Engineer: The target is UPF0102 protein Poras_0110 from Porphyromonas: MALANELGAAGEKAAQRYLLSRRIRILEVNWRDPLCEIDIIASDGRYLLIVEVKSRMEYTATSPLDAINVAKAHQMMLGGMRYAQRMRIDLPVRYDVVEALYCPASDLFEIKYHRGYFPAEEIALQEALPHGSAQP

The starting binder is: MERKIWVFILVDSKGKIYIYKSRARDVEEVLEFANIVARRFPPIPQLMIAVGLYPDGSIVEFEGEKEKNGIKFKKPTYYP

Structure prediction before any mutation:
Amino acid sequence: MALANELGAAGEKAAQRYLLSRRIRILEVNWRDPLCEIDIIASDGRYLLIVEVKSRMEYTATSPLDAINVAKAHQMMLGGMRYAQRMRIDLPVRYDVVEALYCPASDLFEIKYHRGYFPAEEIALQEALPHGSAQP
Amino acid sequence: MERKIWVFILVDSKGKIYIYKSRARDVEEVLEFANIVARRFPPIPQLMIAVGLYPDGSIVEFEGEKEKNGIKFKKPTYYP
Repeated sequence: MALANELGAAGEKAAQRYLLSRRIRILEVNWRDPLCEIDIIASDGRYLLIVEVKSRMEYTATSPLDAINVAKAHQMMLGGMRYAQRMRIDLPVRYDVVEALYCPASDLFEIKYHRGYFPAEEIALQEALPHGSAQP
Repeated sequence: MERKIWVFILVDSKGKIYIYKSRARDVEEVLEFANIVARRFPPIPQLMIAVGLYPDGSIVEFEGEKEKNGIKFKKPTYYP
């Protein structure tokens, strides 16, 4: 049966409603290019948000760390780089995860929003000499 | 010479994923910086991927192999 597909689609809609309630503007849904697929591309005016939505049933709710692997992180990073360049967006990119936990009793999703699930950090050491360069 | 934006995915020995952004003038400089970063993660990371984005949207990608003294990057992959 296609129950998993229905859960995924409903979870993505719940994630979108949640992000809108947080005053986050949705730019793209299910954005695809030859190298990557991104569930939601959004912005809060300060960041370009590359968002992965993980839907699951309440009864199977466990830590999702194993559900988001290197391959997915790679796709999210590629999507952020390519989308920002294509649309000429000059905001820093942040990689977020939304867990959409379906509760059959209420027919609702409980949302857990992980801002900056993969920390994005600029390497300052590479732009200055290691020791004698650190001056005010 | 203008520095370009490069992004790295680093996977540490415990499988934790980090994303680093750096500016570098050329491929040689960015790979040298990647090795400096990798040595700050004892033990040496399982995986590093360095990605450069060109103005035309094309991508060059280097996958790093763990070596005794750091990371050695394989031949690049290019995406149009």

Analyst: Every structure and outcome here is a computed estimate, not a measurement.

Engineer: What do E61V and P80L do in round 1?

Analyst: The pair scores below the starting design, which remains our reference. Binder Glu61, in strand 4, hydrogen-bonds to target His74, while binder loop residue Pro80 only grazes target Arg82. Valine cannot form that bond, a possible cause, but the mutant has no reliably modelled position on the target.

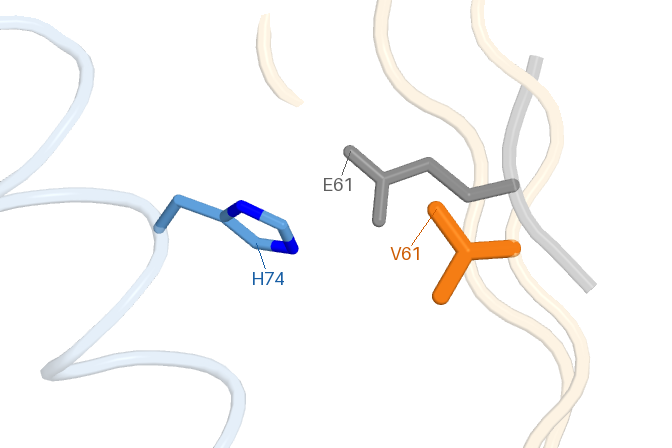
E61V beside target His74, with the old side chain gray, the new one orange and target residues blue. Here and below, any dashes link polar atoms that lie close in one sampled model; the discussion ignores those that don't recur across predictions.

Engineer: Round 2 brings I17R, V51I and P55H. What happens?

Analyst: They underperform badly in silico, and the complex becomes uncertain. In the reference, strand 2's Ile17 rests against target Val70, Ala73 and Phe118, strand 3's Val51 meets target Met77 and Met81, and the loop backbone at Pro55 bonds to target Gln85. Charged arginine plausibly suits Ile17's hydrophobic patch poorly, though its effect isn't isolated.

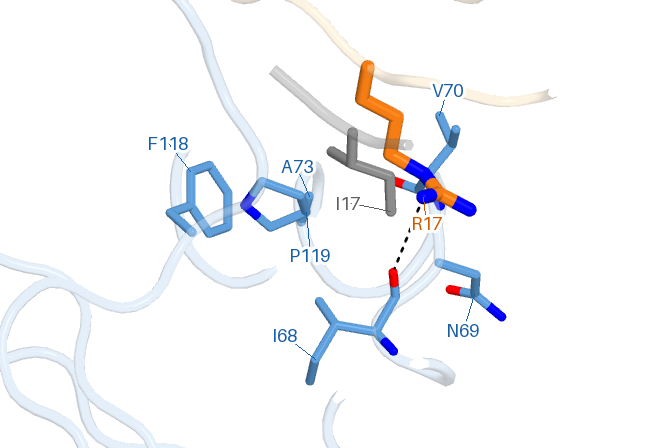
I17R with target residues including Val70, Ala73 and Phe118.

Engineer: And F33V with E61L in round 3?

Analyst: That scores far below the reference, again without a dependable binding arrangement. Binder Phe33, in the helix, has no consistent target contact at this stage. Leucine at 61, like valine, cannot hydrogen-bond to target His74, which may contribute.

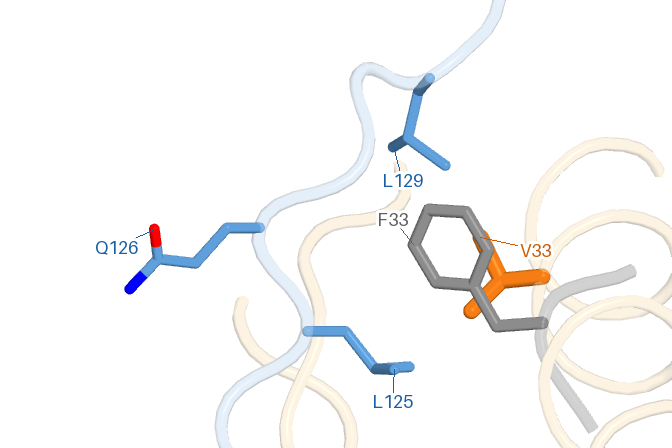
F33V with target Leu125, Gln126 and Leu129.

Engineer: How do K21H and P42E fare in round 4?

Analyst: This is expected to be a much stronger binder, and it becomes the reference. Binder Lys21, in strand 2, makes backbone hydrogen bonds with target Glu121 and Ile123. Histidine keeps them, nestles against target Val93, Tyr95 and Glu122, and hydrogen-bonds to that tyrosine. Binder loop position 42 has no lasting contact before or after, so the compact polar ring is the likelier contributor, though neither mutation appears alone.

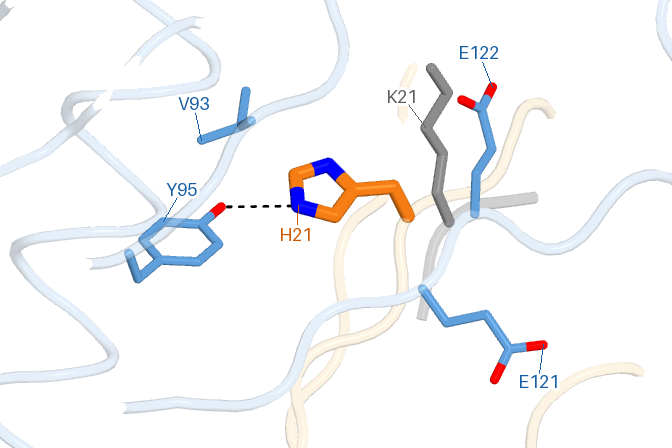
K21H with target Val93, Tyr95, Glu121 and Glu122.

Engineer: With both carried forward, what do E32L and P55T do in round 5?

Analyst: The modelled interaction gets weaker. Binder helix position 32 loses a faint contact with target Leu129, while position 55 still just brushes target Gln85. Elsewhere, binder Met48 and Ile49 leave target Val70 and His74, so the cost may be indirect.

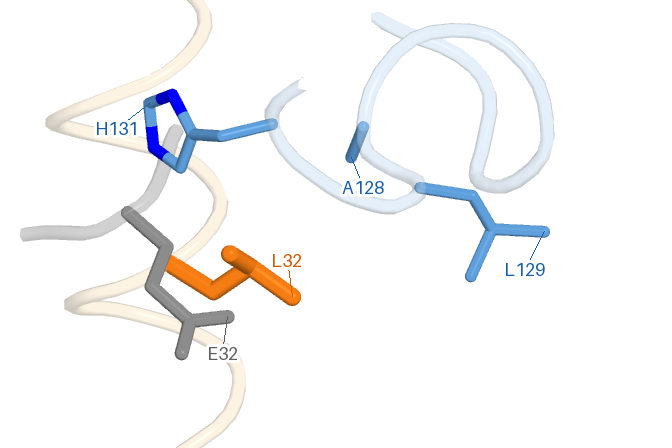
E32L with target Ala128, Leu129 and His131.

Engineer: What about round 6, with R3M, L53M and E61T?

Analyst: It scores far below the reference. Binder Thr61 loses the hydrogen bond to target His74, perhaps because it is too short. In strand 3, Met53 keeps leucine's contacts with target Met81 and Gln85 but drops Arg82. Binder loop position 3 stays out of the interface.

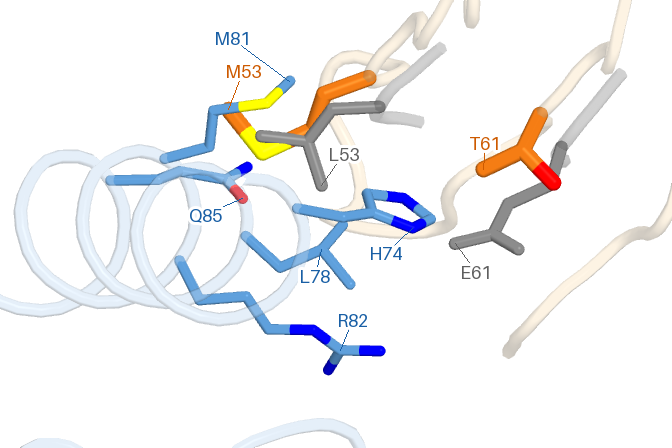
L53M and E61T with target His74, Leu78, Met81, Arg82 and Gln85.

Engineer: Round 7 combines R40S, I49P and I59L. The result?

Analyst: A much weaker binder is expected, with no trustworthy placement. In the reference, the helix's Arg40 forms a salt bridge with target Glu121, strand 3's Ile49 lies against target His74, and strand 4's Ile59 meets target Leu35. Serine removes the charge and proline tends to disrupt strands, so either could matter.

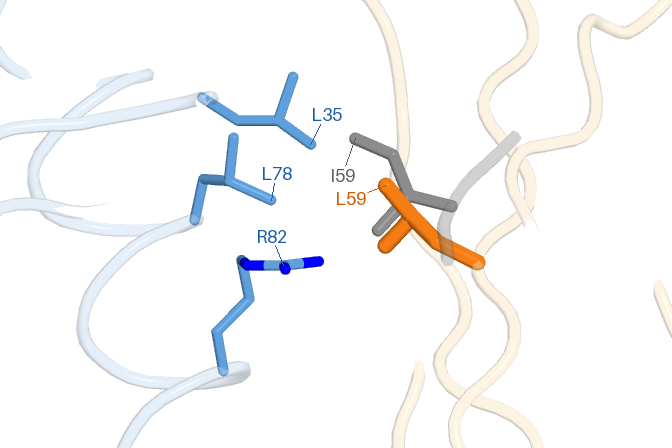
I59L with target Leu35, Leu78 and Arg82.

Engineer: And E29Q with Y54W in round 8?

Analyst: They underperform by a wide margin in silico. Binder helix position 29 still skims target Leu125, and strand 3's position 54 keeps its backbone bond to target Gln85. Binder Lys16 loses target Pro119, but binder Arg23 gains a salt bridge to target Glu122. The contacts don't explain so large a drop.

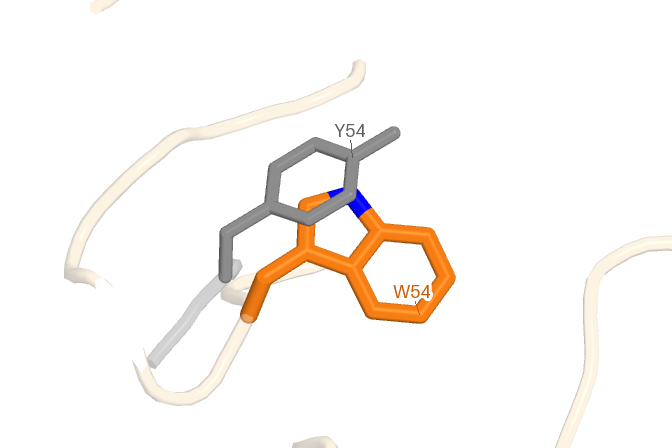
Y54W, with no target residue near enough to draw.

Engineer: What comes of E32R and P55E in round 9?

Analyst: The design scores below the reference. Binder position 32 trades a glancing contact with target Leu129 for one with Leu125, and binder Glu55 gains a backbone hydrogen bond to target Gln85. Nothing there accounts for the decline.

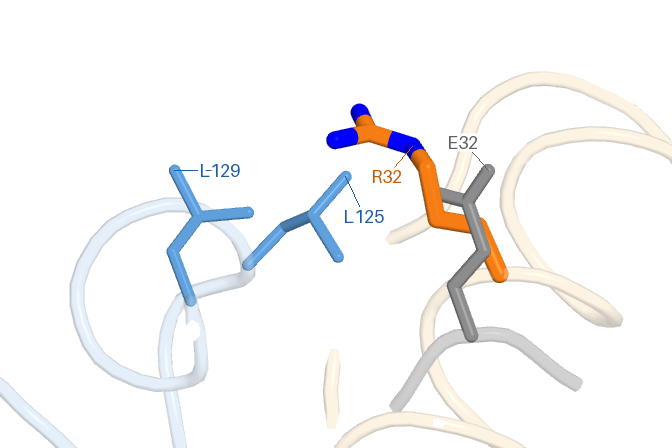
E32R with target Leu125 and Leu129.

Engineer: Round 10 has I19V, F33H and Y79F. How does it compare?

Analyst: The modelled interaction weakens. In strand 2, binder Val19 keeps isoleucine's backbone bonds but loses target Ala120. Binder Phe33 now covers target Ile123, Leu125 and Ala128, and histidine gives up Ala128. In strand 6, Phe79 scarcely reaches target Leu35, where tyrosine sits snugly. Each side chain shrinks, so small packing losses may add up.

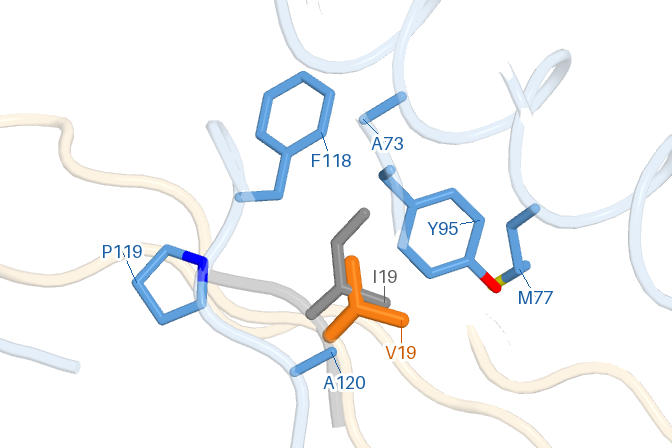
I19V with target residues including Met77, Tyr95, Phe118 and Ala120.

Engineer: What do Y20M, V51I and I59Y do in round 11?

Analyst: They score far below the reference. In strand 2, binder Tyr20 lies along target Glu121 and Ile123; methionine exchanges Ile123 for Ala120, and neighbouring binder Ile19 loses its backbone bond to target Glu121. Binder Ile51 keeps target Met77 but loses Leu78 and Met81, although binder Tyr59 picks up Leu78. Both strand pairing and hydrophobic fit appear to suffer.

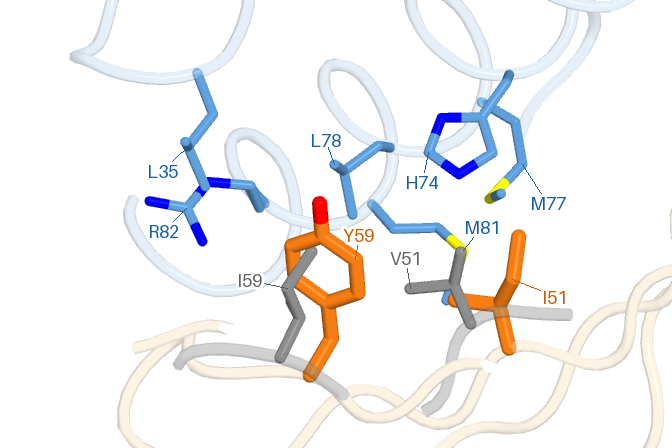
V51I and I59Y with target residues including Leu35, Met77, Leu78 and Met81.

Engineer: And round 12, R3V with E61S?

Analyst: The modelled interaction gets much weaker. Binder position 3 remains uninvolved, while Ser61 loses the bond to target His74, and binder His21 loses its bond to target Tyr95. As with threonine, a short hydroxyl side chain seems a poor substitute for glutamate.

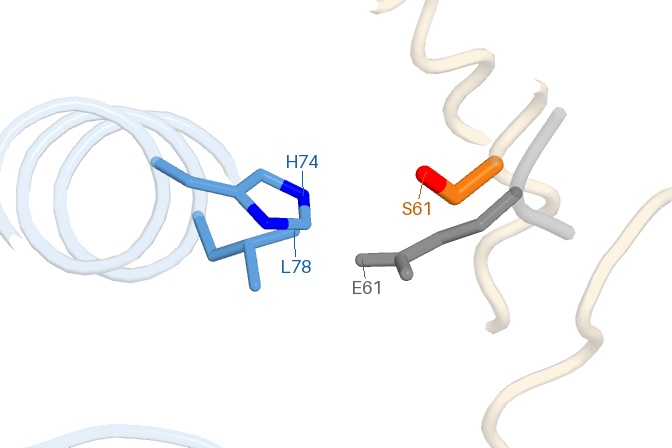
E61S with target His74 and Leu78.

Engineer: How about R3Y, F8G and E32K in round 13?

Analyst: They underperform in silico. Binder Tyr3 makes no stable contact, strand 1's Gly8 comes marginally within reach of target Met77, and Lys32 loses the light touch on target Leu129. Binder His21 also leaves target Val93. Glycine might loosen the strand, but the cause is unclear.

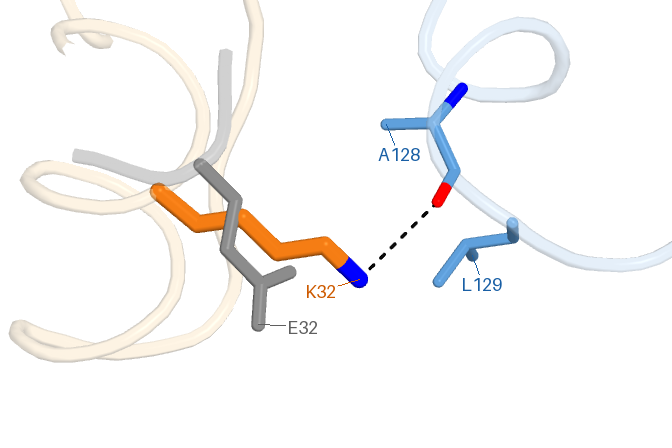
E32K with target Ala128 and Leu129.

Engineer: Round 14 pairs Y20D with E61D. What follows?

Analyst: It is expected to be a far weaker binder. Binder Asp61 still bonds to target His74, so keeping that bond is not enough. Binder Asp20 contacts target Ala120 instead of Glu121, and binder Ile19 again loses its backbone bond to Glu121. Charge repulsion could contribute, but neutral methionine shows the same loss, suggesting that the missing ring matters.

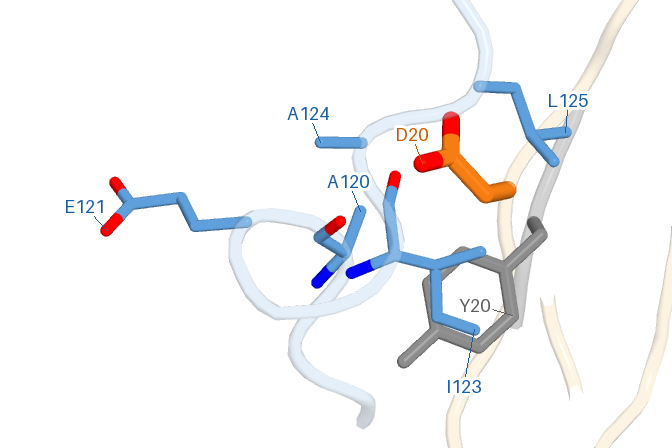
Y20D with target residues including Ala120, Glu121 and Ile123.

Engineer: What about Y20N and D56N in round 15?

Analyst: The pair scores below the reference, and the binder shifts position. Its Asn20 bonds to the backbone of target Glu121 but loses Ile123, while its loop residue Asn56 begins to graze target Gln85. Binder Ile19 and His21 both lose their backbone bonds to target Glu121, again suggesting that tyrosine supports the strand pairing.

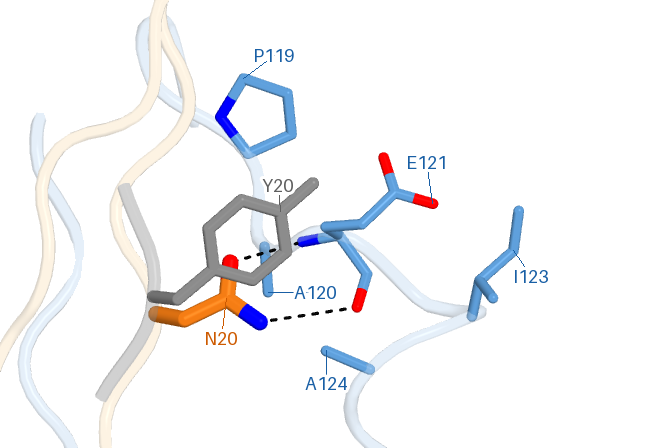
Y20N with target residues including Ala120, Glu121 and Ile123.

Engineer: Round 16 brings W6R, S22K and A38L. How does it fare?

Analyst: It outperforms the reference in silico and replaces it. In strand 2, binder Ser22 only brushes target Ile123, whereas lysine extends along target Glu122, Ile123 and Leu125 and forms a salt bridge with Glu122. Its long chain and positive tip seem suited to this hydrophobic and acidic patch. Strand 1's Arg6 now lightly touches target Gln85, and helix position 38 still makes no steady contact.

The binder also repositions, with its Phe8 taking over target Met77 and Met81 from its Val7, and its Leu10 taking target Ala73 from its Ile9. No single mutation can be credited.

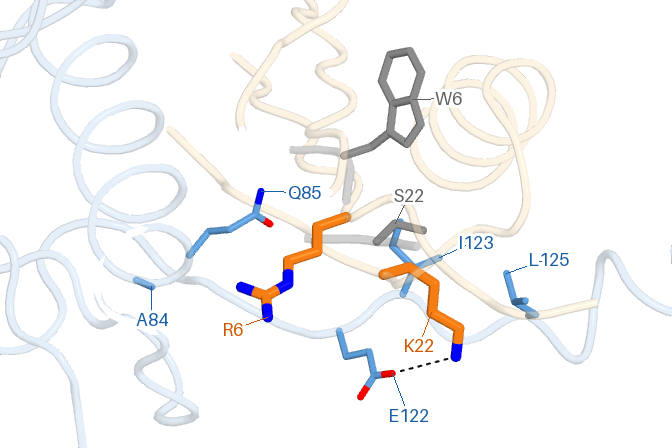
S22K and W6R with target Ala84, Gln85, Glu122, Ile123 and Leu125.

Engineer: Which design is best overall?

Analyst: The one carrying W6R, K21H, S22K, A38L and P42E, which scores far above the start and has a confidently predicted interface: MERKIRVFILVDSKGKIYIYHKRARDVEEVLEFANIVLRRFEPIPQLMIAVGLYPDGSIVEFEGEKEKNGIKFKKPTYYP

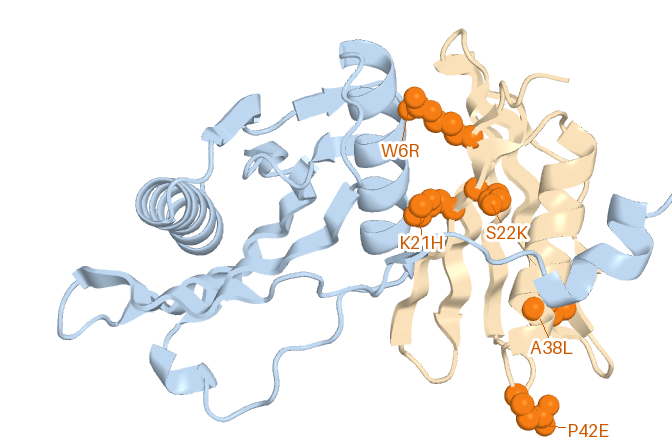
The final complex, with the target pale blue, the binder pale orange and side chains that differ from the start as orange spheres.

Engineer: What does this target want from a binder?

Analyst: The predictions favor a strand whose backbone, at binder positions 19 and 21, pairs with target Pro119, Glu121 and Ile123. Along it, they favor hydrophobic isoleucines at 17 and 19, aromatic tyrosine at 20, histidine at 21, and a long positive side chain at 22 facing target Glu122. From the binder's helix, Phe33 covers target Ile123 and Leu125, and Arg40 pairs with target Glu121.

The target's helical face from Val70 to Gln85 takes hydrophobic side chains, such as binder Phe8, Leu10, Ile49, Val51, Leu53 and Ile59, plus binder Glu61 bonding to target His74.

The predictions disfavor replacing binder Tyr20 or Glu61, putting charge at 17, trimming well-packed side chains, and placing proline or glycine in the strands. Those cautions are inferences, since every mutation arrives with others.